Scientist: A phenylalanine sits amid the helices of this site, on an integrase DNA-binding domain-containing protein from Sphingomonadaceae.

The target: MLTVVQIRALQPAPRPFKVFDSEGLYLLVQPSGALLWRFRYRCCGIERKLSLGGLPDVSLQQARRARDVAKAELDEGIDPVEEKRQKRLQADLAKTTFEVVATEYIEKMEREGRPAATLKKARWFLELLAGIAGGRSRR

The starting minibinder: SNELLKKLIEIFAILIVNKRKEAGDEEVSPEEIEKKVRKYFGPFLETDEDKESVKKIVKKVVDKFNQ

Here is the predicted structure of the unmutated complex.
């Protein structure tokens, strides 16, 4: 099992390598020094690897908790990789919906005769809110 | 009350709650989410009815996701 002391002592190598905790959880150590949590499991005879985030944003304890959530999904017949993909798709749709509704709200403010400076400020705030809520985990 | 504003508040609350759960949080507090929504939507909350709508919408969203 990994400890926080062992994680702090890790040094990158020219090639990526894995450091195992327990029950499928491991830390992927990149040559860049990036530390990425992964959960390795089998579903329908296929090996899968679920990304759980990276240090320092995701602690060892948080990674173990996320692994346990994924194991519970697996026990219920849900593929954790597919569930994460579906949740990401739902989040992307919600962000798009927010932007559409925000546009309609701004157009309503225009029809109500609100000043142009007020509309510009409102657009800026609504774009900011969409960014905050939408997150940044994408490619 | 303004239906478009209510929709924006609801969608924003859902996005915030989903982001917290993806980060590994076990549960989210309705009061914490309400405080965030009020902080960011403050410029758009013009009436007491708007502010009361935030509380109702956040409670609904948090209750559904904590199930």
């Amino acid at each position: 099992m990994l400890t926080v002391v062992q994680i702090r002592a890790l040094q990158p190598a020219p090639r990526p390598f894995k450091v195992f905790d327990s029950e499928g959880l491991y830390l992927l150590v990149q040559p860049s020094g990036a530390l990425l949590w992964r959960f390795r499991y089998r579903c329908c005879g296929i090996e899968r690897k679920l990304s759980l985030g990276g240090l320092p944003d995701v602690s060892l304890q948080q990674a173990r908790r996320a692994r346990d959530v994924a194991k519970a999904e697996l026990d219920e017949g849900i593929d954790p990789v597919e569930e994460k993909r579906q949740k990401r798709l739902q989040a992307d749709l919600a962000k798009t919906t927010f932007e559409v509704v925000a546009t309609e709200y701004i157009e309503k403010m225009e029809r109500e005769g609100r000043p142009a400076a007020t509309l510009k400020k409102a657009r800026w705030f609504l774009e900011l809110l969409a960014g905050i809520a939408g997150g940044r985990s994408r490619r | 009350s303004n239906e478009l504003l209510k929709k924006l508040i609801e969608i924003f609350a859902i996005l915030i709650v989903n982001k917290r759960k993806e980060a590994g949080d076990e549960e989210v507090s309705p009061e914490e989410i309400e405080k965030k929504v009020r902080k960011y939507f403050g410029p758009f909350l013009e009436t007491d009815e708007d502010k009361e709508s935030v509380k109702k919408i956040v409670k609904k969203v948090v209750d559904k996701f904590n199930q």

Colleague: That is F98. The binder has 67 residues, so every higher number here belongs to the target. All structures and effects on binding are computed, not measured.

Scientist: The first trial is P43M, where the second helix's proline touches F125. Should I expect better or worse binding?

Colleague: Better, by prediction, so it becomes the reference. Methionine keeps F125 and adds K121 and A122, probably because its flexible side chain reaches farther along the target helix.

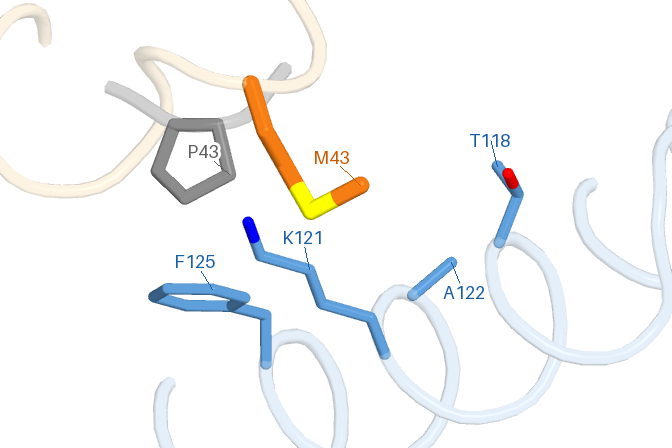
P43M beside K121, A122 and F125, with the old side chain gray, the new one orange and target residues blue. In every panel, a dashed line is a polar contact in that particular model; the text counts only contacts that most of the models share.

Scientist: In the first helix, L4 lies against V101, E104, Y105 and K108, K7 grazes V101, and K21 nears the like-charged K87. Y40 touches L129 and I132. Is L4V+K7Q+K21A+Y40M harmful or helpful?

Colleague: Very harmful, the prediction suggests, with no reliable pose. Shortening L4 may cost packing, but the edits can't be separated.

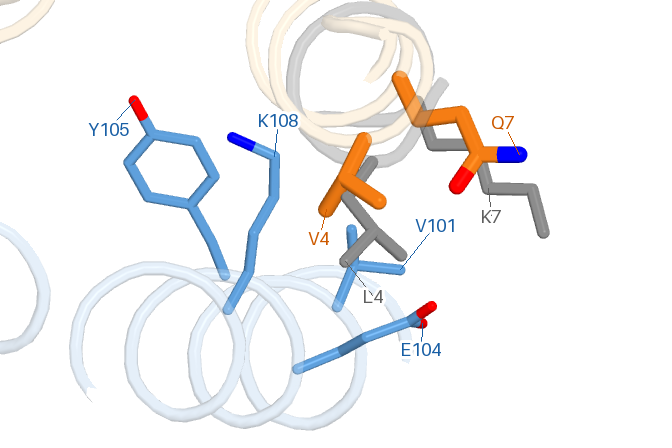
L4V and K7Q near V101, E104, Y105 and K108.

Scientist: Does N2W+L4K+L8Y+I11W reduce the hold? N2 brushes Y105 and K108, L8 nestles among F98, V101, A102 and Y105, and I11 meets A94, T97 and F98.

Colleague: Yes, the predicted hold is greatly reduced, and placement becomes uncertain. Large rings may crowd the surface around F98.

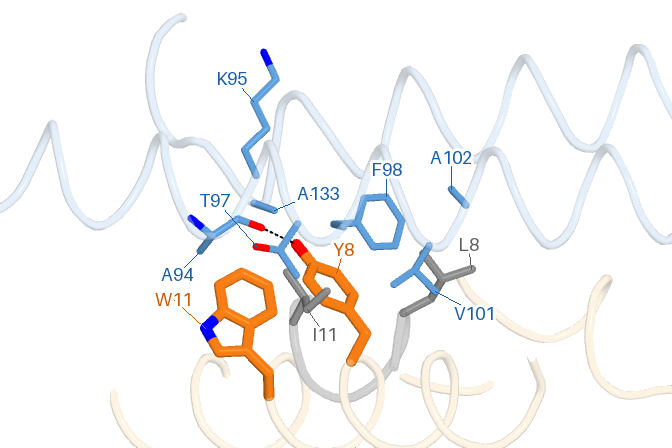
L8Y and I11W near T97, F98, V101 and A102.

Scientist: L15 touches A94 and A133, while F44 meets Y105, A122, F125 and L126. Does binding survive L4E+L8A+L15I+F44V intact?

Colleague: No, modelled binding weakens sharply, leaving no dependable pose. Smaller residues at 8 and 44 plausibly leave gaps, and glutamate at 4 could repel E104.

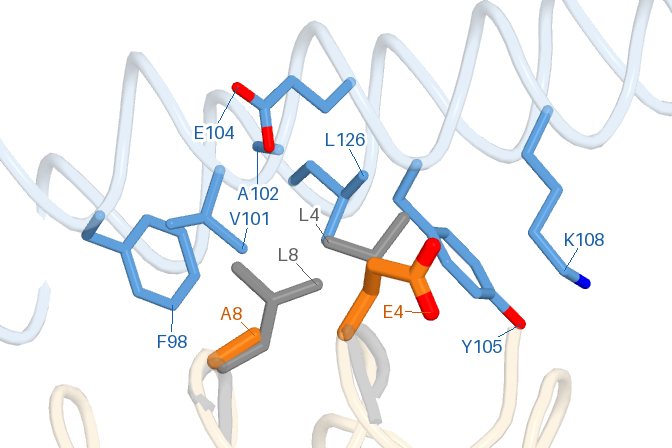
L4E and L8A near F98, E104 and Y105, overlaid on the reference pose.

Scientist: F41 rests on F98 and L129. Does binding rise after K21R+Y40N+F41L?

Colleague: No, it is predicted to fall. R21 finds no steady partner, and N40 and L41 keep only L129. Losing the ring against F98 may matter, though that edit isn't isolated.

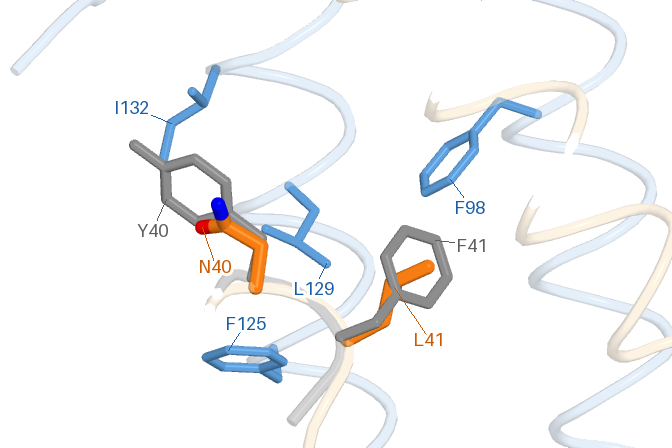
Y40N and F41L near F98, L129 and I132.

Scientist: L5 only skims Y105. Would L5E bind better or worse?

Colleague: Far worse, as modelled, with no convincing pose. So light a contact doesn't explain that; perhaps a charge is unwelcome beside this hydrophobic face.

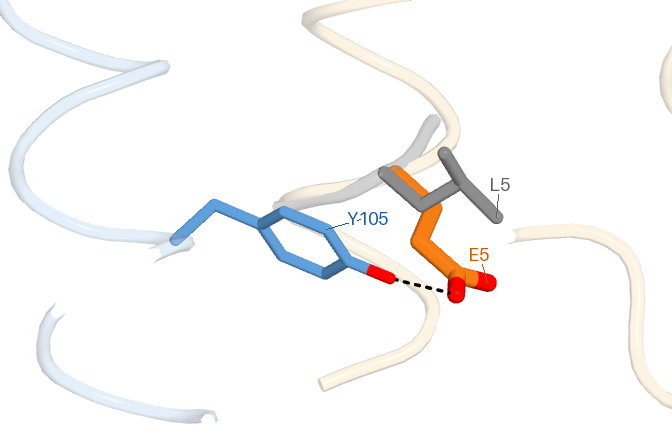
L5E beside Y105.

Scientist: M43 lies along K121, A122 and F125, and E46 forms a salt bridge with R114. Is L4F+L15W+M43D+E46R harmful or helpful?

Colleague: Severely harmful in the prediction, which settles on no pose. Arginine could turn the salt bridge into repulsion, and aspartate is poorly suited to covering F125.

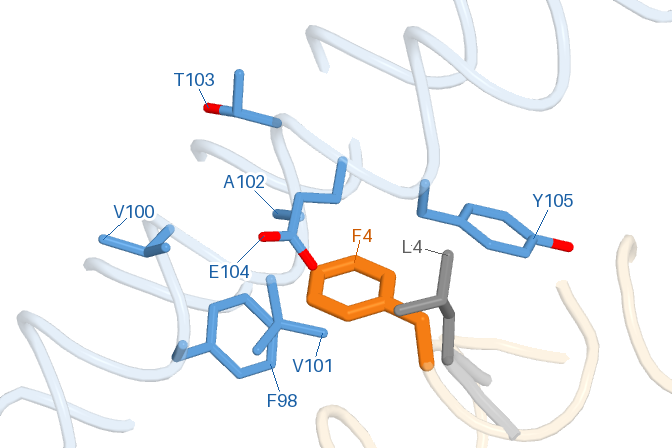
L4F near V101, E104 and Y105, overlaid on the reference pose.

Scientist: I11 touches A94, T97 and F98, N18 has no stable partner, and Y40 covers L129 and I132. Does I11A+N18A+Y40N loosen the hold?

Colleague: No, the predicted hold becomes firmer, making this the reference. A11 keeps F98, A18 meets A91 and N40 keeps L129. L15 gains K95 and F98, though K19 loses its hydrogen bond to the I132 backbone. The alanines may let the first helix settle closer. Y40N also appeared in a losing trial, so its own effect is unclear.

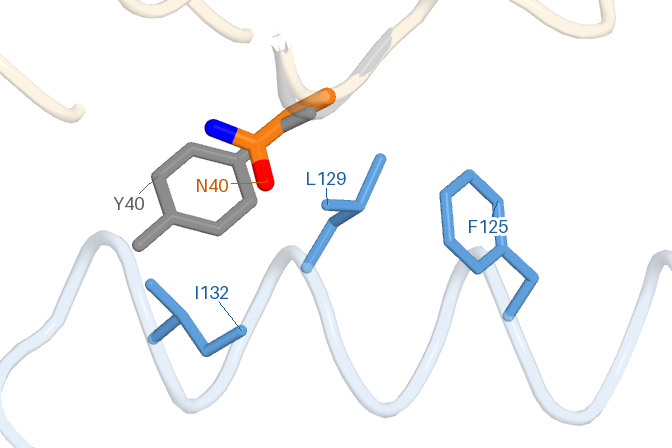
Y40N near F125, L129 and I132.

Scientist: Now L5 touches Y105, A11 touches F98, A18 touches A91, and M43 touches F125. Does binding come through L5W+A11V+A18Q+M43R intact?

Colleague: No, computed binding weakens drastically, and no pose is trustworthy. Added bulk could push the first helix away, but no single edit can be blamed.

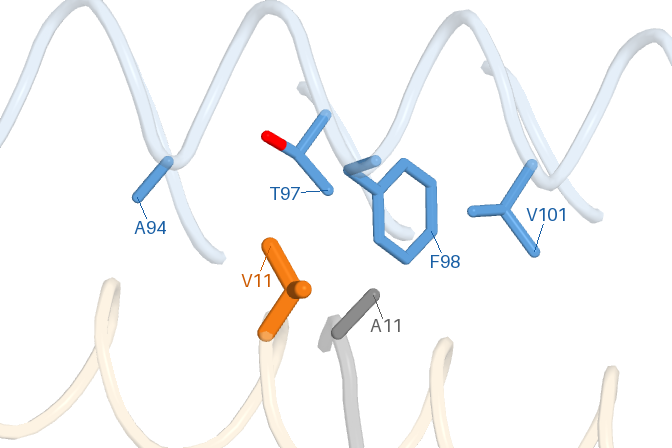
A11V near A94, T97, F98 and V101.

Scientist: K7 grazes V101, F12 contacts F98 and L129, L15 meets A94, K95, F98 and A133, and N40 touches L129. Does binding rise after K7R+F12G+L15H+N40D?

Colleague: Yes, it rises in the prediction, and this becomes the reference. H15 keeps leucine's partners, adds A130, and hydrogen-bonds to the backbone of L129 and A130. G12 hardly touches F98, R7 and D40 keep their predecessors' contacts, and L8 gains L126. Removing the ring at 12 may make room for histidine to reach that backbone, though neither edit is tested alone.

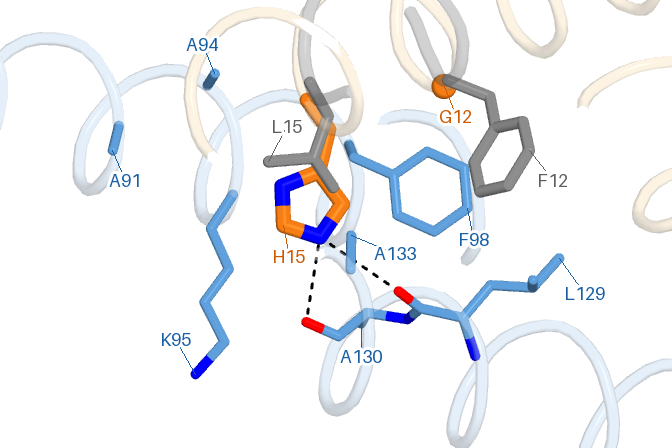
L15H and F12G near F98, L129, A130 and A133.

Scientist: L5 rests against Y105. Is the L5F variant a better or worse binder?

Colleague: Neither; the prediction is about the same, so the reference stays. The ring only brushes Y105, apparently preserving hydrophobic character without adding useful packing.

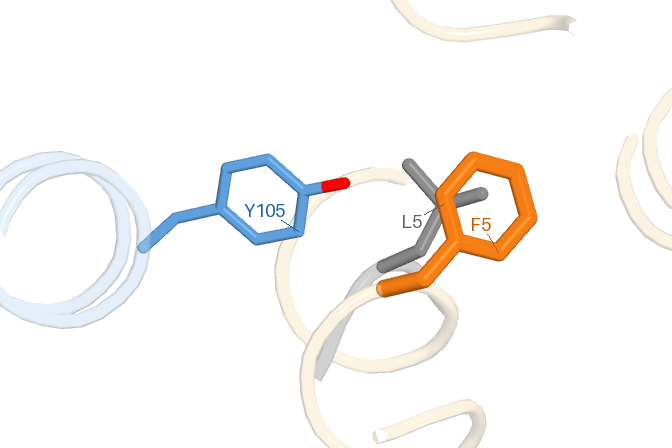
L5F beside Y105.

Scientist: A18 sits against A91. Is A18Y harmful or helpful?

Colleague: Neither, by prediction, and it isn't kept. Tyrosine meets Q90 and A94 instead, and K21 reaches K87 and hydrogen-bonds to Q90, while H15 loses A94. These changes may cancel out.

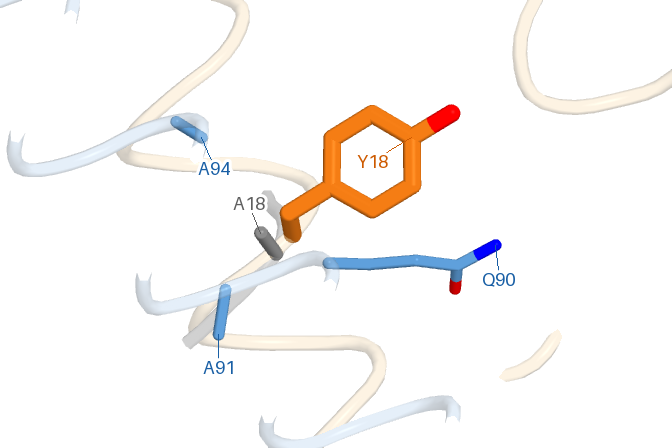
A18Y near Q90, A91 and A94.

Scientist: L8 is surrounded by F98, V101, A102, Y105 and L126. Does L8K reduce the hold?

Colleague: Yes, the modelled hold is much reduced, with no credible pose. Burying a charge in this greasy pocket probably costs too much.

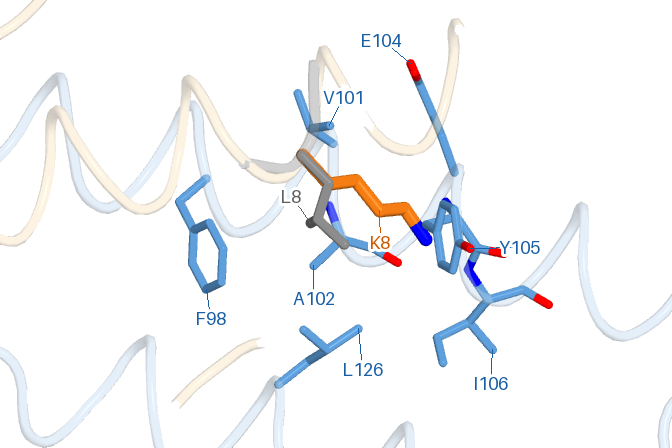
L8K near F98, V101, A102, Y105 and L126, overlaid on the reference pose.

Scientist: L8 fills that pocket, I16 grazes A133, A18 touches A91 and D40 touches L129. Does binding survive L8M+I16L+A18Q+D40Y intact?

Colleague: Yes, predicted binding is about unchanged, and the reference stays. M8 retains the pocket except for F98. L16 meets L129 and I132, Q18 adds A94, and Y40 adds L128 and I132, while H15 loses F98. Broader packing may merely offset what is lost at F98.

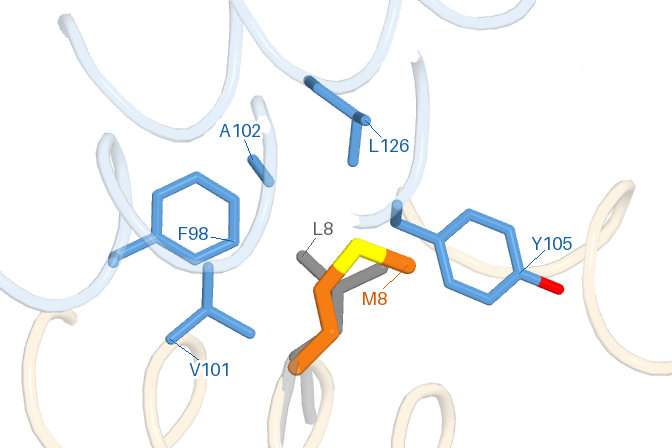
L8M among F98, V101, A102, Y105 and L126.

Scientist: L4 meets E104, Y105 and K108, R7 skims V101, K19 touches A133, and E22 lies against R88 and A91. Does binding rise after L4M+R7I+K19R+E22F?

Colleague: No, the prediction falls steeply and the pose shifts. M4 and I7 engage V101, R19 brushes I132, and F22 meets K87. L5 loses Y105 and L8 loses L126, so the shift may unseat the helix. Removing the acid near R88 could also contribute.

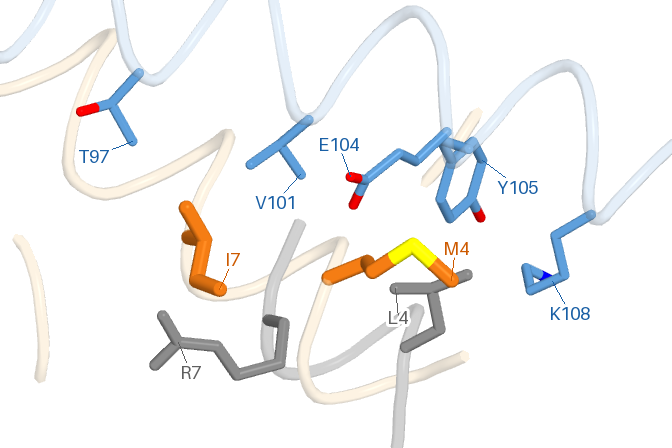
L4M and R7I near V101, E104, Y105 and K108.

Scientist: F41 lies on F98 and L129. Would F41R bind better or worse?

Colleague: Worse, as predicted. Arginine makes no lasting target contact, and D40 loses L129. This nonpolar patch seems to suit a ring better than a charged chain.

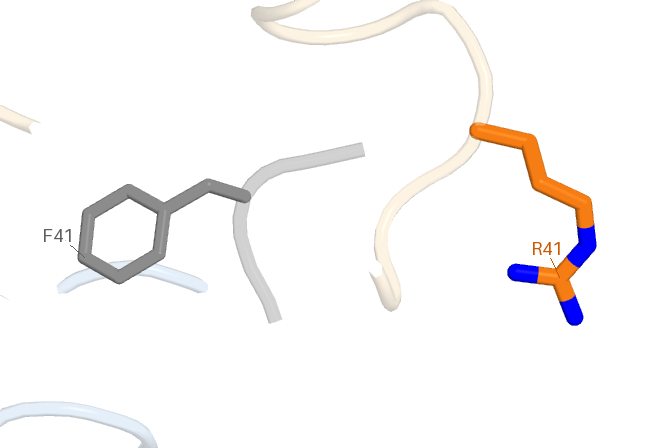
F41R, with the old binder overlaid on the new pose.

Scientist: Which design comes out best overall?

Colleague: The one carrying K7R+I11A+F12G+L15H+N18A+Y40D+P43M. It is predicted to bind far better than the start, with a confidently modelled interface.

Its sequence: SNELLKRLIEAGAIHIVAKRKEAGDEEVSPEEIEKKVRKDFGMFLETDEDKESVKKIVKKVVDKFNQ

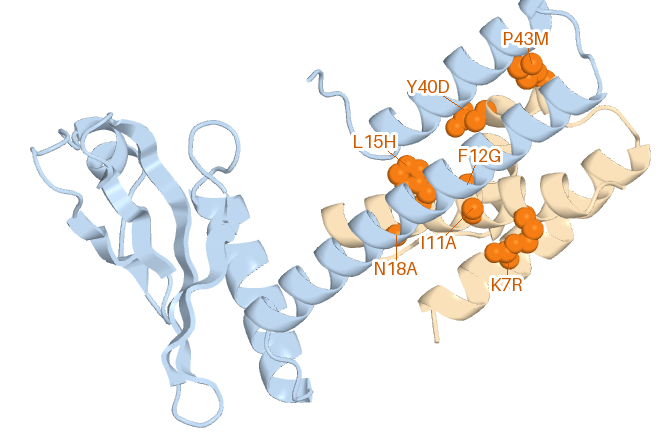
The final complex, with the target pale blue, the binder pale orange and side chains that differ from the start as orange spheres.

Scientist: So what does this target want?

Colleague: The predictions favor a hydrophobic core: leucine at 8 in the pocket between F98 and Y105, phenylalanine at 41 on F98 and L129, and methionine at 43 along K121, A122 and F125. They favor small residues at 11 and 12 together with histidine at 15, which bonds to the target's backbone. L4, F44 and the salt bridge from E46 to R114 persist, though they are only ever changed alongside other edits. Position 5 accepts leucine or phenylalanine, and 18 and 40 look permissive. Avoid the charges that lower predicted binding on their own: glutamate at 5, lysine at 8 and arginine at 41.